Engineer: The target is B-cell lymphoma/leukemia 10 from birds (Neognathae), and the site is a mostly helical surface. The binder is a nanobody.

Target sequence: MEGPGSWSSSGGVGRPLTEDEMAEVKKDALERMRPYLCDKIIAERHFDYLRSKKILTREDTEEISARSSSRKKTGKLLDYLAENPKGLDTLIESIRRERTQNFLLQKITDVVLKVKNEKLEALKDCPDNENYAFQRNCFD

Starting nanobody: QVQLVESGGGLVRTGGSLRLSCAASGSPVVILFAKWYRQAPGLQREWIATIFFLGDTEYASSVEGRFTGSRENEETVYLYLNNLEPEDTAVYYCEVFLARRNGDYWGQGTQVTVSS

Computed backbone of the complex, before any changes:
Amino acid sequence: MEGPGSWSSSGGVGRPLTEDEMAEVKKDALERMRPYLCDKIIAERHFDYLRSKKILTREDTEEISARSSSRKKTGKLLDYLAENPKGLDTLIESIRRERTQNFLLQKITDVVLKVKNEKLEALKDCPDNENYAFQRNCFD
Amino acid sequence: QVQLVESGGGLVRTGGSLRLSCAASGSPVVILFAKWYRQAPGLQREWIATIFFLGDTEYASSVEGRFTGSRENEETVYLYLNNLEPEDTAVYYCEVFLARRNGDYWGQGTQVTVSS
Repeated sequence: MEGPGSWSSSGGVGRPLTEDEMAEVKKDALERMRPYLCDKIIAERHFDYLRSKKILTREDTEEISARSSSRKKTGKLLDYLAENPKGLDTLIESIRRERTQNFLLQKITDVVLKVKNEKLEALKDCPDNENYAFQRNCFD
Repeated sequence: QVQLVESGGGLVRTGGSLRLSCAASGSPVVILFAKWYRQAPGLQREWIATIFFLGDTEYASSVEGRFTGSRENEETVYLYLNNLEPEDTAVYYCEVFLARRNGDYWGQGTQVTVSS
């Protein structure tokens, strides 16, 4: 019987993703969204909120601002967010607070769920990473 | 139409525990952010917890350490209430932001009553 606060994943392996597995999902989602986010967000608009949540330091914002274009600024921002366990959640909340980019929230949500579901399916179809029959099982 | 239903309230003695549930229906829905509030008679509604999309949580100081929020899935979140005190007596509400519906939704509330 499942306990409180545990392990009602949306499918897949019947257990929650570990912190490391979820970190992989977050990083993969950010990388898949990189071209889209570089086109759609202005990094500096998120600095105040991200600093207030201690996702970025003052020095981080200076390094991002030193990039030569808006796309490069966003790319650098995403690099910082990928390495922070709370980075993606905090960016999502920052975008929601602006209220002008709700379509962006839908895209982010869809990509994150797709990556998460792919991870859950990969774990289900290939019960461990050292499985020597991995190729045969993962072709099904 | 999207419906948001809180449940799990009830009468419990001091020191007891309850699990509140907030479930969105109207498939497909995705709760991006869920916020729990409570309102005691004659008082203003008080924020008590937020559950974020990817599993992060925040709590008001009045409940931190006693209440735990969690996400079951994209459509359902919980709030576990432990070590309840009479001062926790209130109607508990969840407010959610649904990504695909681009808006905030509120449930009808669920009554929690803590007796001595």

Analyst: Every structure and binding verdict here comes from prediction, not measurement. Numbering is sequential along each chain, without an antibody scheme. Each design mutates the best binder so far, which we call the reference.

Engineer: Would E58D in CDR2 with F97Y in CDR3 make the binder better?

Analyst: Probably not; predicted binding looks unchanged. The shorter acid keeps the salt bridge to target K53. Tyrosine lies against target R96 and L105 as phenylalanine does, and adds a hydrogen bond to target N102 without evident benefit. The starting design remains the reference.

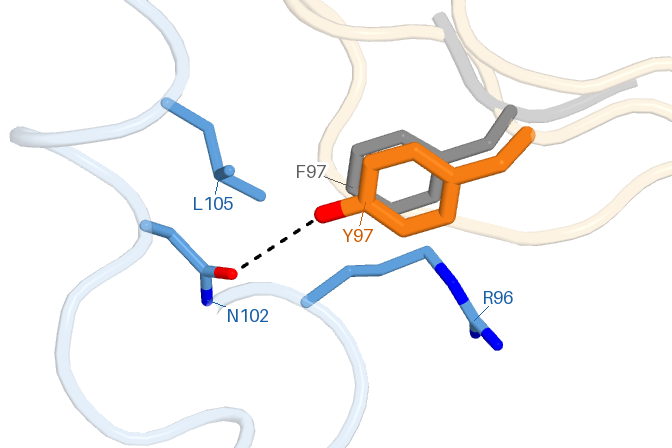
F97Y, with the old side chain gray, the new one orange, and target R96, N102 and L105 blue. Dashes in these pictures mark polar contacts in a single prediction; a bond that most other predictions lack is treated as absent in the text.

Engineer: If the R100M design were built, would it beat the reference?

Analyst: Probably not; they are predicted to be even. This CDR3 arginine forms a salt bridge with target D110, whereas methionine only grazes target Q106, T109 and D110. A new bridge between binder D104 and target R96 may compensate. The arginine stays.

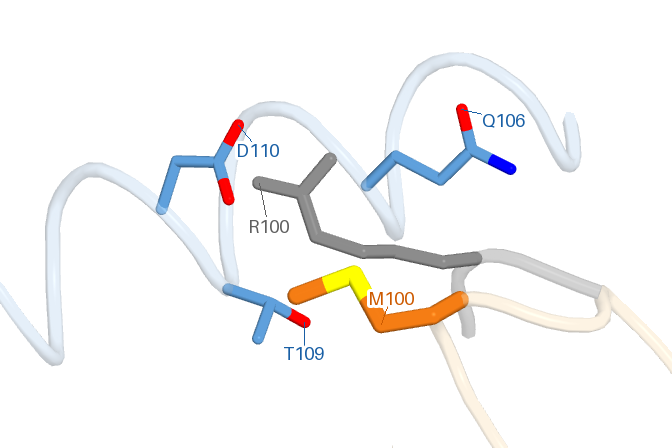
R100M beside target Q106, T109 and D110.

Engineer: Would the nanobody bind better or worse after D56E in CDR2?

Analyst: Neither; expected binding is similar, so the reference holds. The longer acid switches its salt bridge from target K86 to K26, rests against target P85, K86 and D89, and gains a backbone hydrogen bond with that aspartate. Binder L54 reaches target V112, while binder V30 loses target T109.

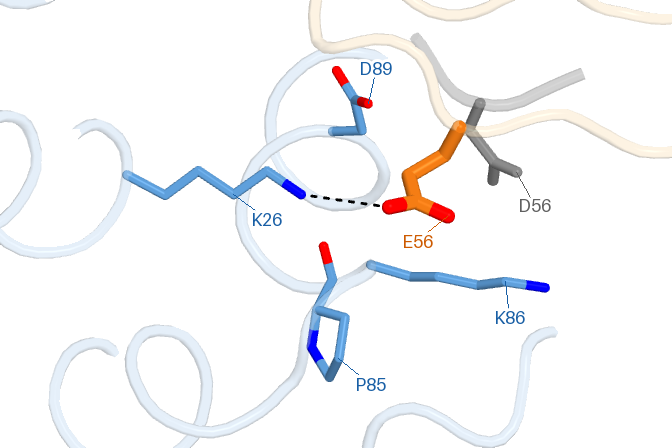
D56E among target K26, P85, K86 and D89.

Engineer: Would F52L, L54E and E58L together improve the binder?

Analyst: Probably not; the prediction is far worse, and all three are dropped. In the reference, these CDR2 residues supply a ring against target D89, a leucine against target K26, L88 and D89, and the bridge to target K53. Burying a charge near D89 could be costly, but the design cannot be placed reliably on the target, and no mutation can be singled out.

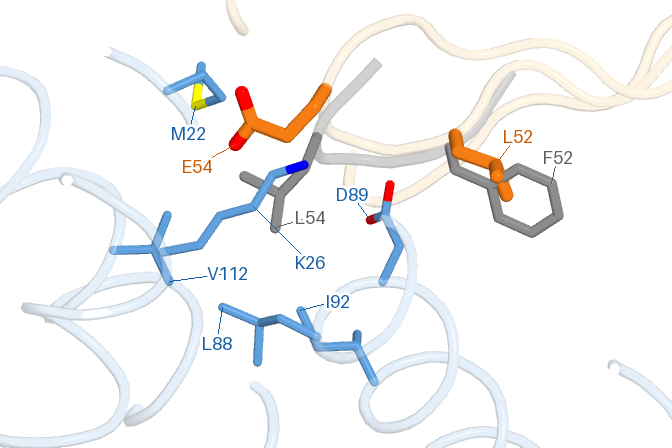
L54E and F52L laid onto the earlier design's pose, with target K26, L88, D89 and I92.

Engineer: Assuming V30W were made in CDR1, would it outdo the reference?

Analyst: Probably not; it is predicted to fall short. Valine touches target T109, and tryptophan extends to L113 too, but binder F53 loses its backbone hydrogen bond with target D89. The bulky ring may disturb how CDR2 sits, so valine stays.

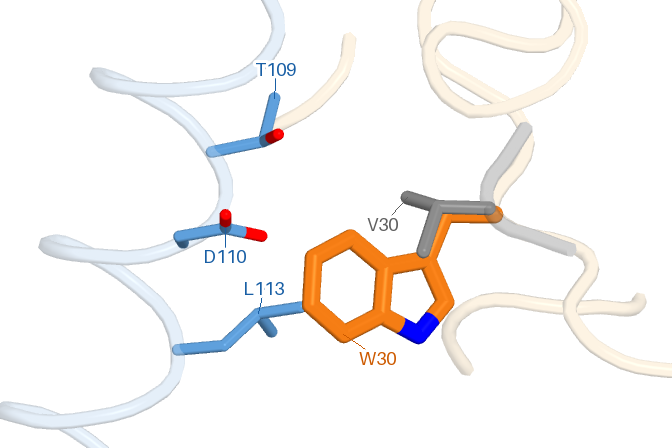
V30W near target T109, D110 and L113.

Engineer: Is binding better or worse after F33E in CDR1, with D56L and E58R in CDR2?

Analyst: Better, by prediction, and this becomes the reference. Binder F33 lies against target I92, E93 and R96; glutamate instead forms a salt bridge with R96, despite the like charge of E93 nearby. Binder L56 gives up the bridge to target K86 but still leans on it, adding contact and a backbone hydrogen bond with target D89. Binder R58 trades the bridge to target K53 for one to E93, though it remains against that positive lysine. Binder D104 also pairs with target R96. Better charge matching along this helix may help, but the credit belongs to the set.

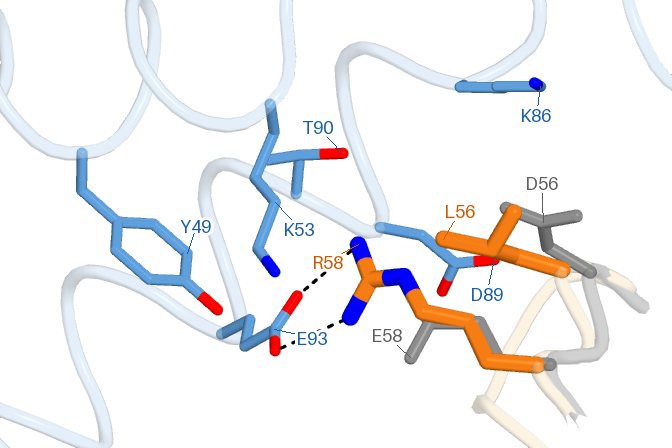
D56L and E58R with target K53, K86, D89 and E93.

Engineer: Would L54I make a better binder?

Analyst: Probably not; it looks far worse in the prediction. Isoleucine keeps leucine's neighbours, target K26, L88 and D89, and adds M22, but its backbone hydrogen bond moves from D89 to K26. The nanobody shifts, and target D89 loses both its contact with binder F52 and its backbone bond with binder F53. Branching closer to the backbone may fit this CDR2 position poorly. Leucine stays.

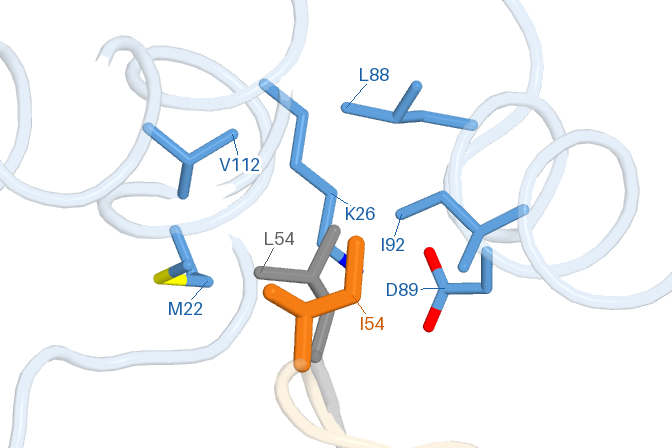
L54I among target M22, K26, L88 and D89.

Engineer: Would a design carrying A99V in CDR3 beat the reference?

Analyst: Most likely, yes; predicted binding improves, and valine is carried forward. Alanine touches target T109, while valine nestles against target L105 and Q106 and makes a backbone hydrogen bond with target N102. Its extra methyl groups plausibly fill space along the helix.

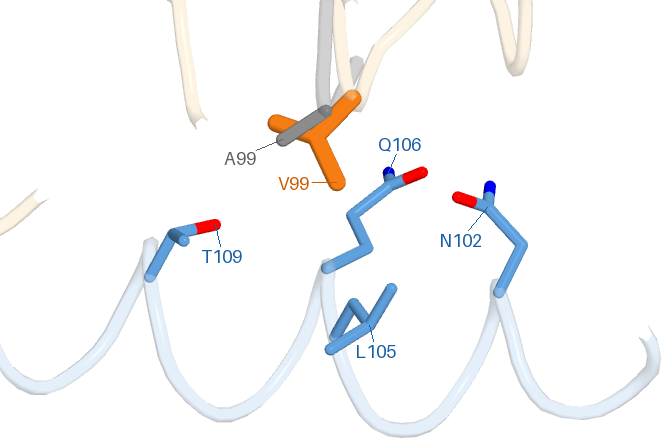
A99V beside target N102, L105, Q106 and T109.

Engineer: Would it bind better or worse with P28N in CDR1 and F52G in CDR2?

Analyst: Better, as modelled, so both enter the reference. Proline has no lasting contact, and asparagine only brushes target P4. Binder F52 rests on target D89 and E93, whereas glycine scarcely reaches D89, and neighbouring binder F53 now meets target I92. Removing the ring may let the loop settle, although the two mutations' effects cannot be separated.

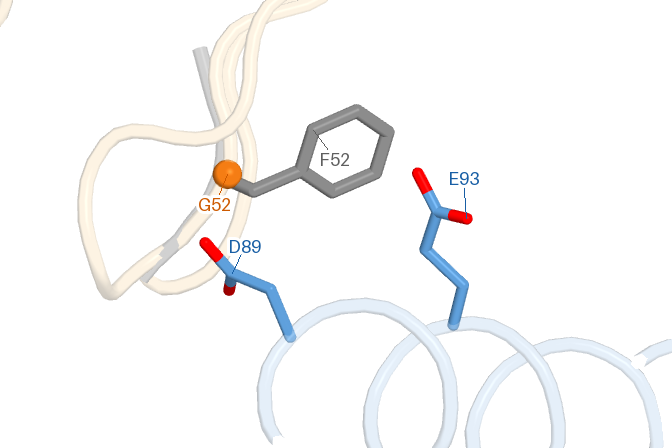
F52G beside target D89 and E93.

Engineer: Would S27I with F53H improve the binder?

Analyst: Probably not; computed binding is worse, and neither is kept. Position 27 in CDR1 makes no consistent contact either way. In CDR2, histidine retains target T109, V112 and L113 but loses I92, and binder positions 53, 54 and 55 all lose their backbone hydrogen bonds with target D89. A smaller, more polar ring may anchor the loop less well on this largely hydrophobic patch.

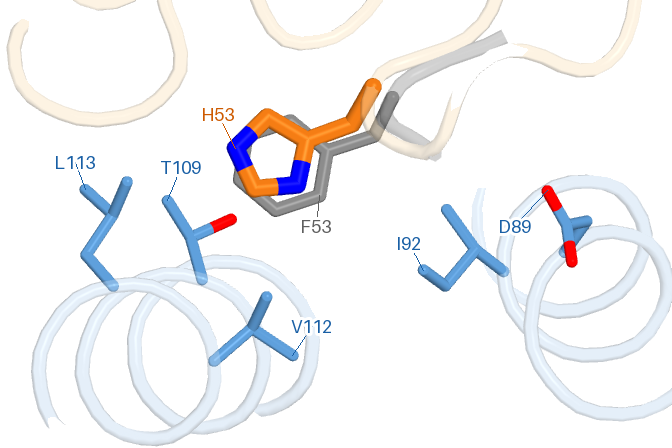
F53H with target D89, I92, T109, V112 and L113.

Engineer: If S27V, N28L and F53N were combined, would that beat the reference?

Analyst: Probably not; it is expected to fall far short, so the reference stands. Neither new CDR1 residue engages the target. Asparagine merely skims target I92 and T109, where phenylalanine covers these plus V112 and L113. Binder L54 gains hydrophobic neighbours, yet the same backbone bonds to target D89 disappear. Losing the ring is the likeliest cause, though it is not isolated.

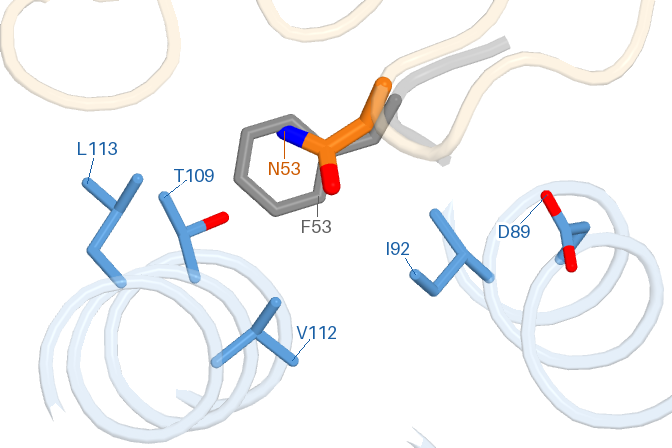
F53N with target D89, I92, T109, V112 and L113.

Engineer: Would binding be better or worse after R100W?

Analyst: Neither; the prediction is similar, and arginine stays. Tryptophan exchanges the salt bridge with target D110 for contact with target Q106 and T109. Elsewhere, hydrogen bonds form with target K26 and N102, while one between framework E74 and target W7 goes. As with methionine, the bridge seems dispensable.

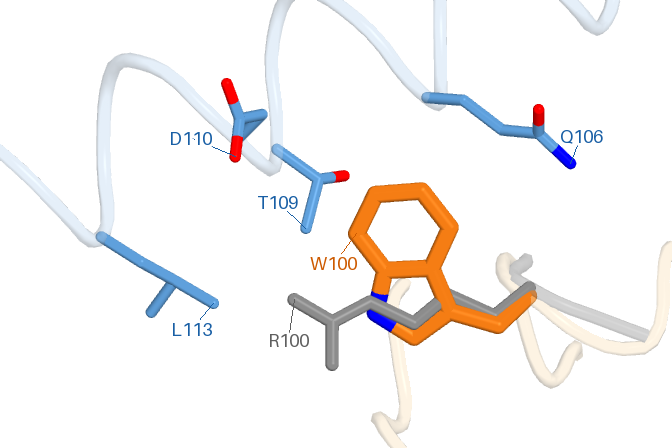
R100W near target Q106, T109, D110 and L113.

Engineer: Would V99Y make the binder better?

Analyst: Probably not; modelled binding is far worse. In the current reference, valine fits against target L105, Q106 and T109, with backbone hydrogen bonds to target N102 and Q106. Tyrosine keeps only T109 of these and adds a hydrogen bond to target D110. The nanobody moves, and binder L32 leaves target I92. The ring is probably too large for this spot, so valine remains.

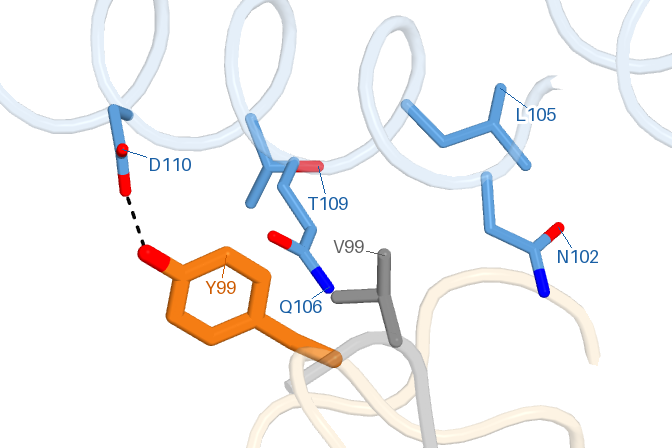
V99Y beside target N102, L105, Q106, T109 and D110.

Engineer: Assuming G26I and F53M were built together, would they surpass the reference?

Analyst: Probably not; predicted binding is weaker, and both are discarded. Binder position 26 in CDR1 has no stable contact before or after. Methionine keeps target T109 and V112 but loses I92 and L113, and the backbone bonds from binder positions 53 to 55 to target D89 vanish again. This suggests that hydrophobicity without the ring's shape is insufficient, although replacing glycine could also matter.

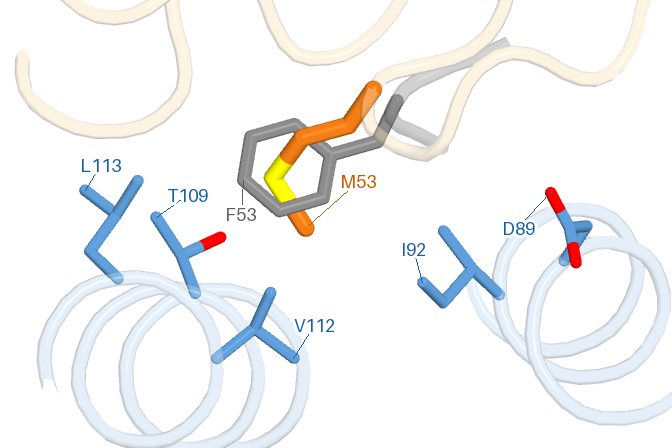
F53M with target D89, I92, T109, V112 and L113.

Engineer: Would the nanobody bind better or worse after V30I?

Analyst: Neither; it is expected to bind similarly. In this reference, valine no longer holds a target contact, and isoleucine just brushes target L113. Binder E74 loses its hydrogen bond to target W7 at no apparent cost. The reference is unchanged.

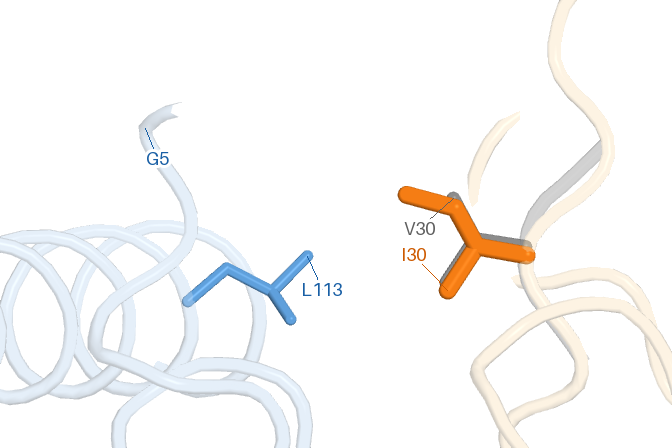
V30I near target G5 and L113.

Engineer: Which design is best overall?

Analyst: The one carrying P28N, F33E, F52G, D56L, E58R and A99V. It is predicted to bind far better than the start, and its interface is modelled with confidence.

Final nanobody: QVQLVESGGGLVRTGGSLRLSCAASGSNVVILEAKWYRQAPGLQREWIATIGFLGLTRYASSVEGRFTGSRENEETVYLYLNNLEPEDTAVYYCEVFLVRRNGDYWGQGTQVTVSS

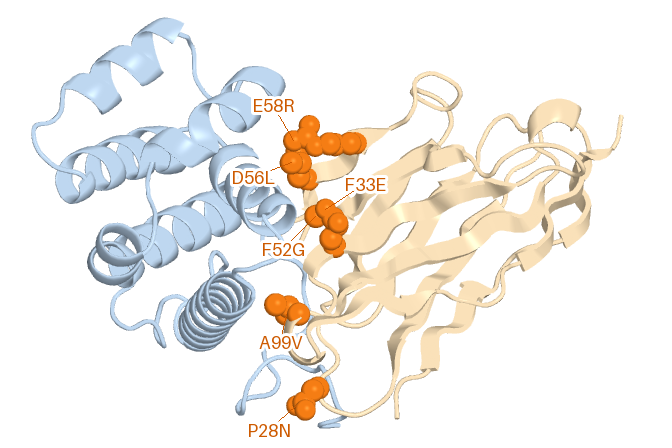
The final complex, with the target pale blue, the binder pale orange, and side chains that differ from the start as orange spheres.

Engineer: What does this target want from a binder?

Analyst: The predictions favor a CDR2 whose backbone, from positions 53 to 56, hydrogen-bonds with target D89. They prefer phenylalanine at binder 53, over target I92, T109, V112 and L113, and leucine at binder 54, against target K26 and L88. In CDR3, they favor a compact valine at 99, against target L105, Q106 and T109.

Around that core, binder E33 and D104 pair with target R96, and binder R58 with target E93. Binder E33, L56 and R58 are supported only as a group, as are N28 and G52. Binder position 100 tolerates quite different side chains.

The predictions argue against isoleucine at binder 54, large aromatics at 30 or 99 and, from combined mutations, smaller or more polar replacements for F53. Added contacts appear to be a poor trade when they cost the backbone bonds to target D89.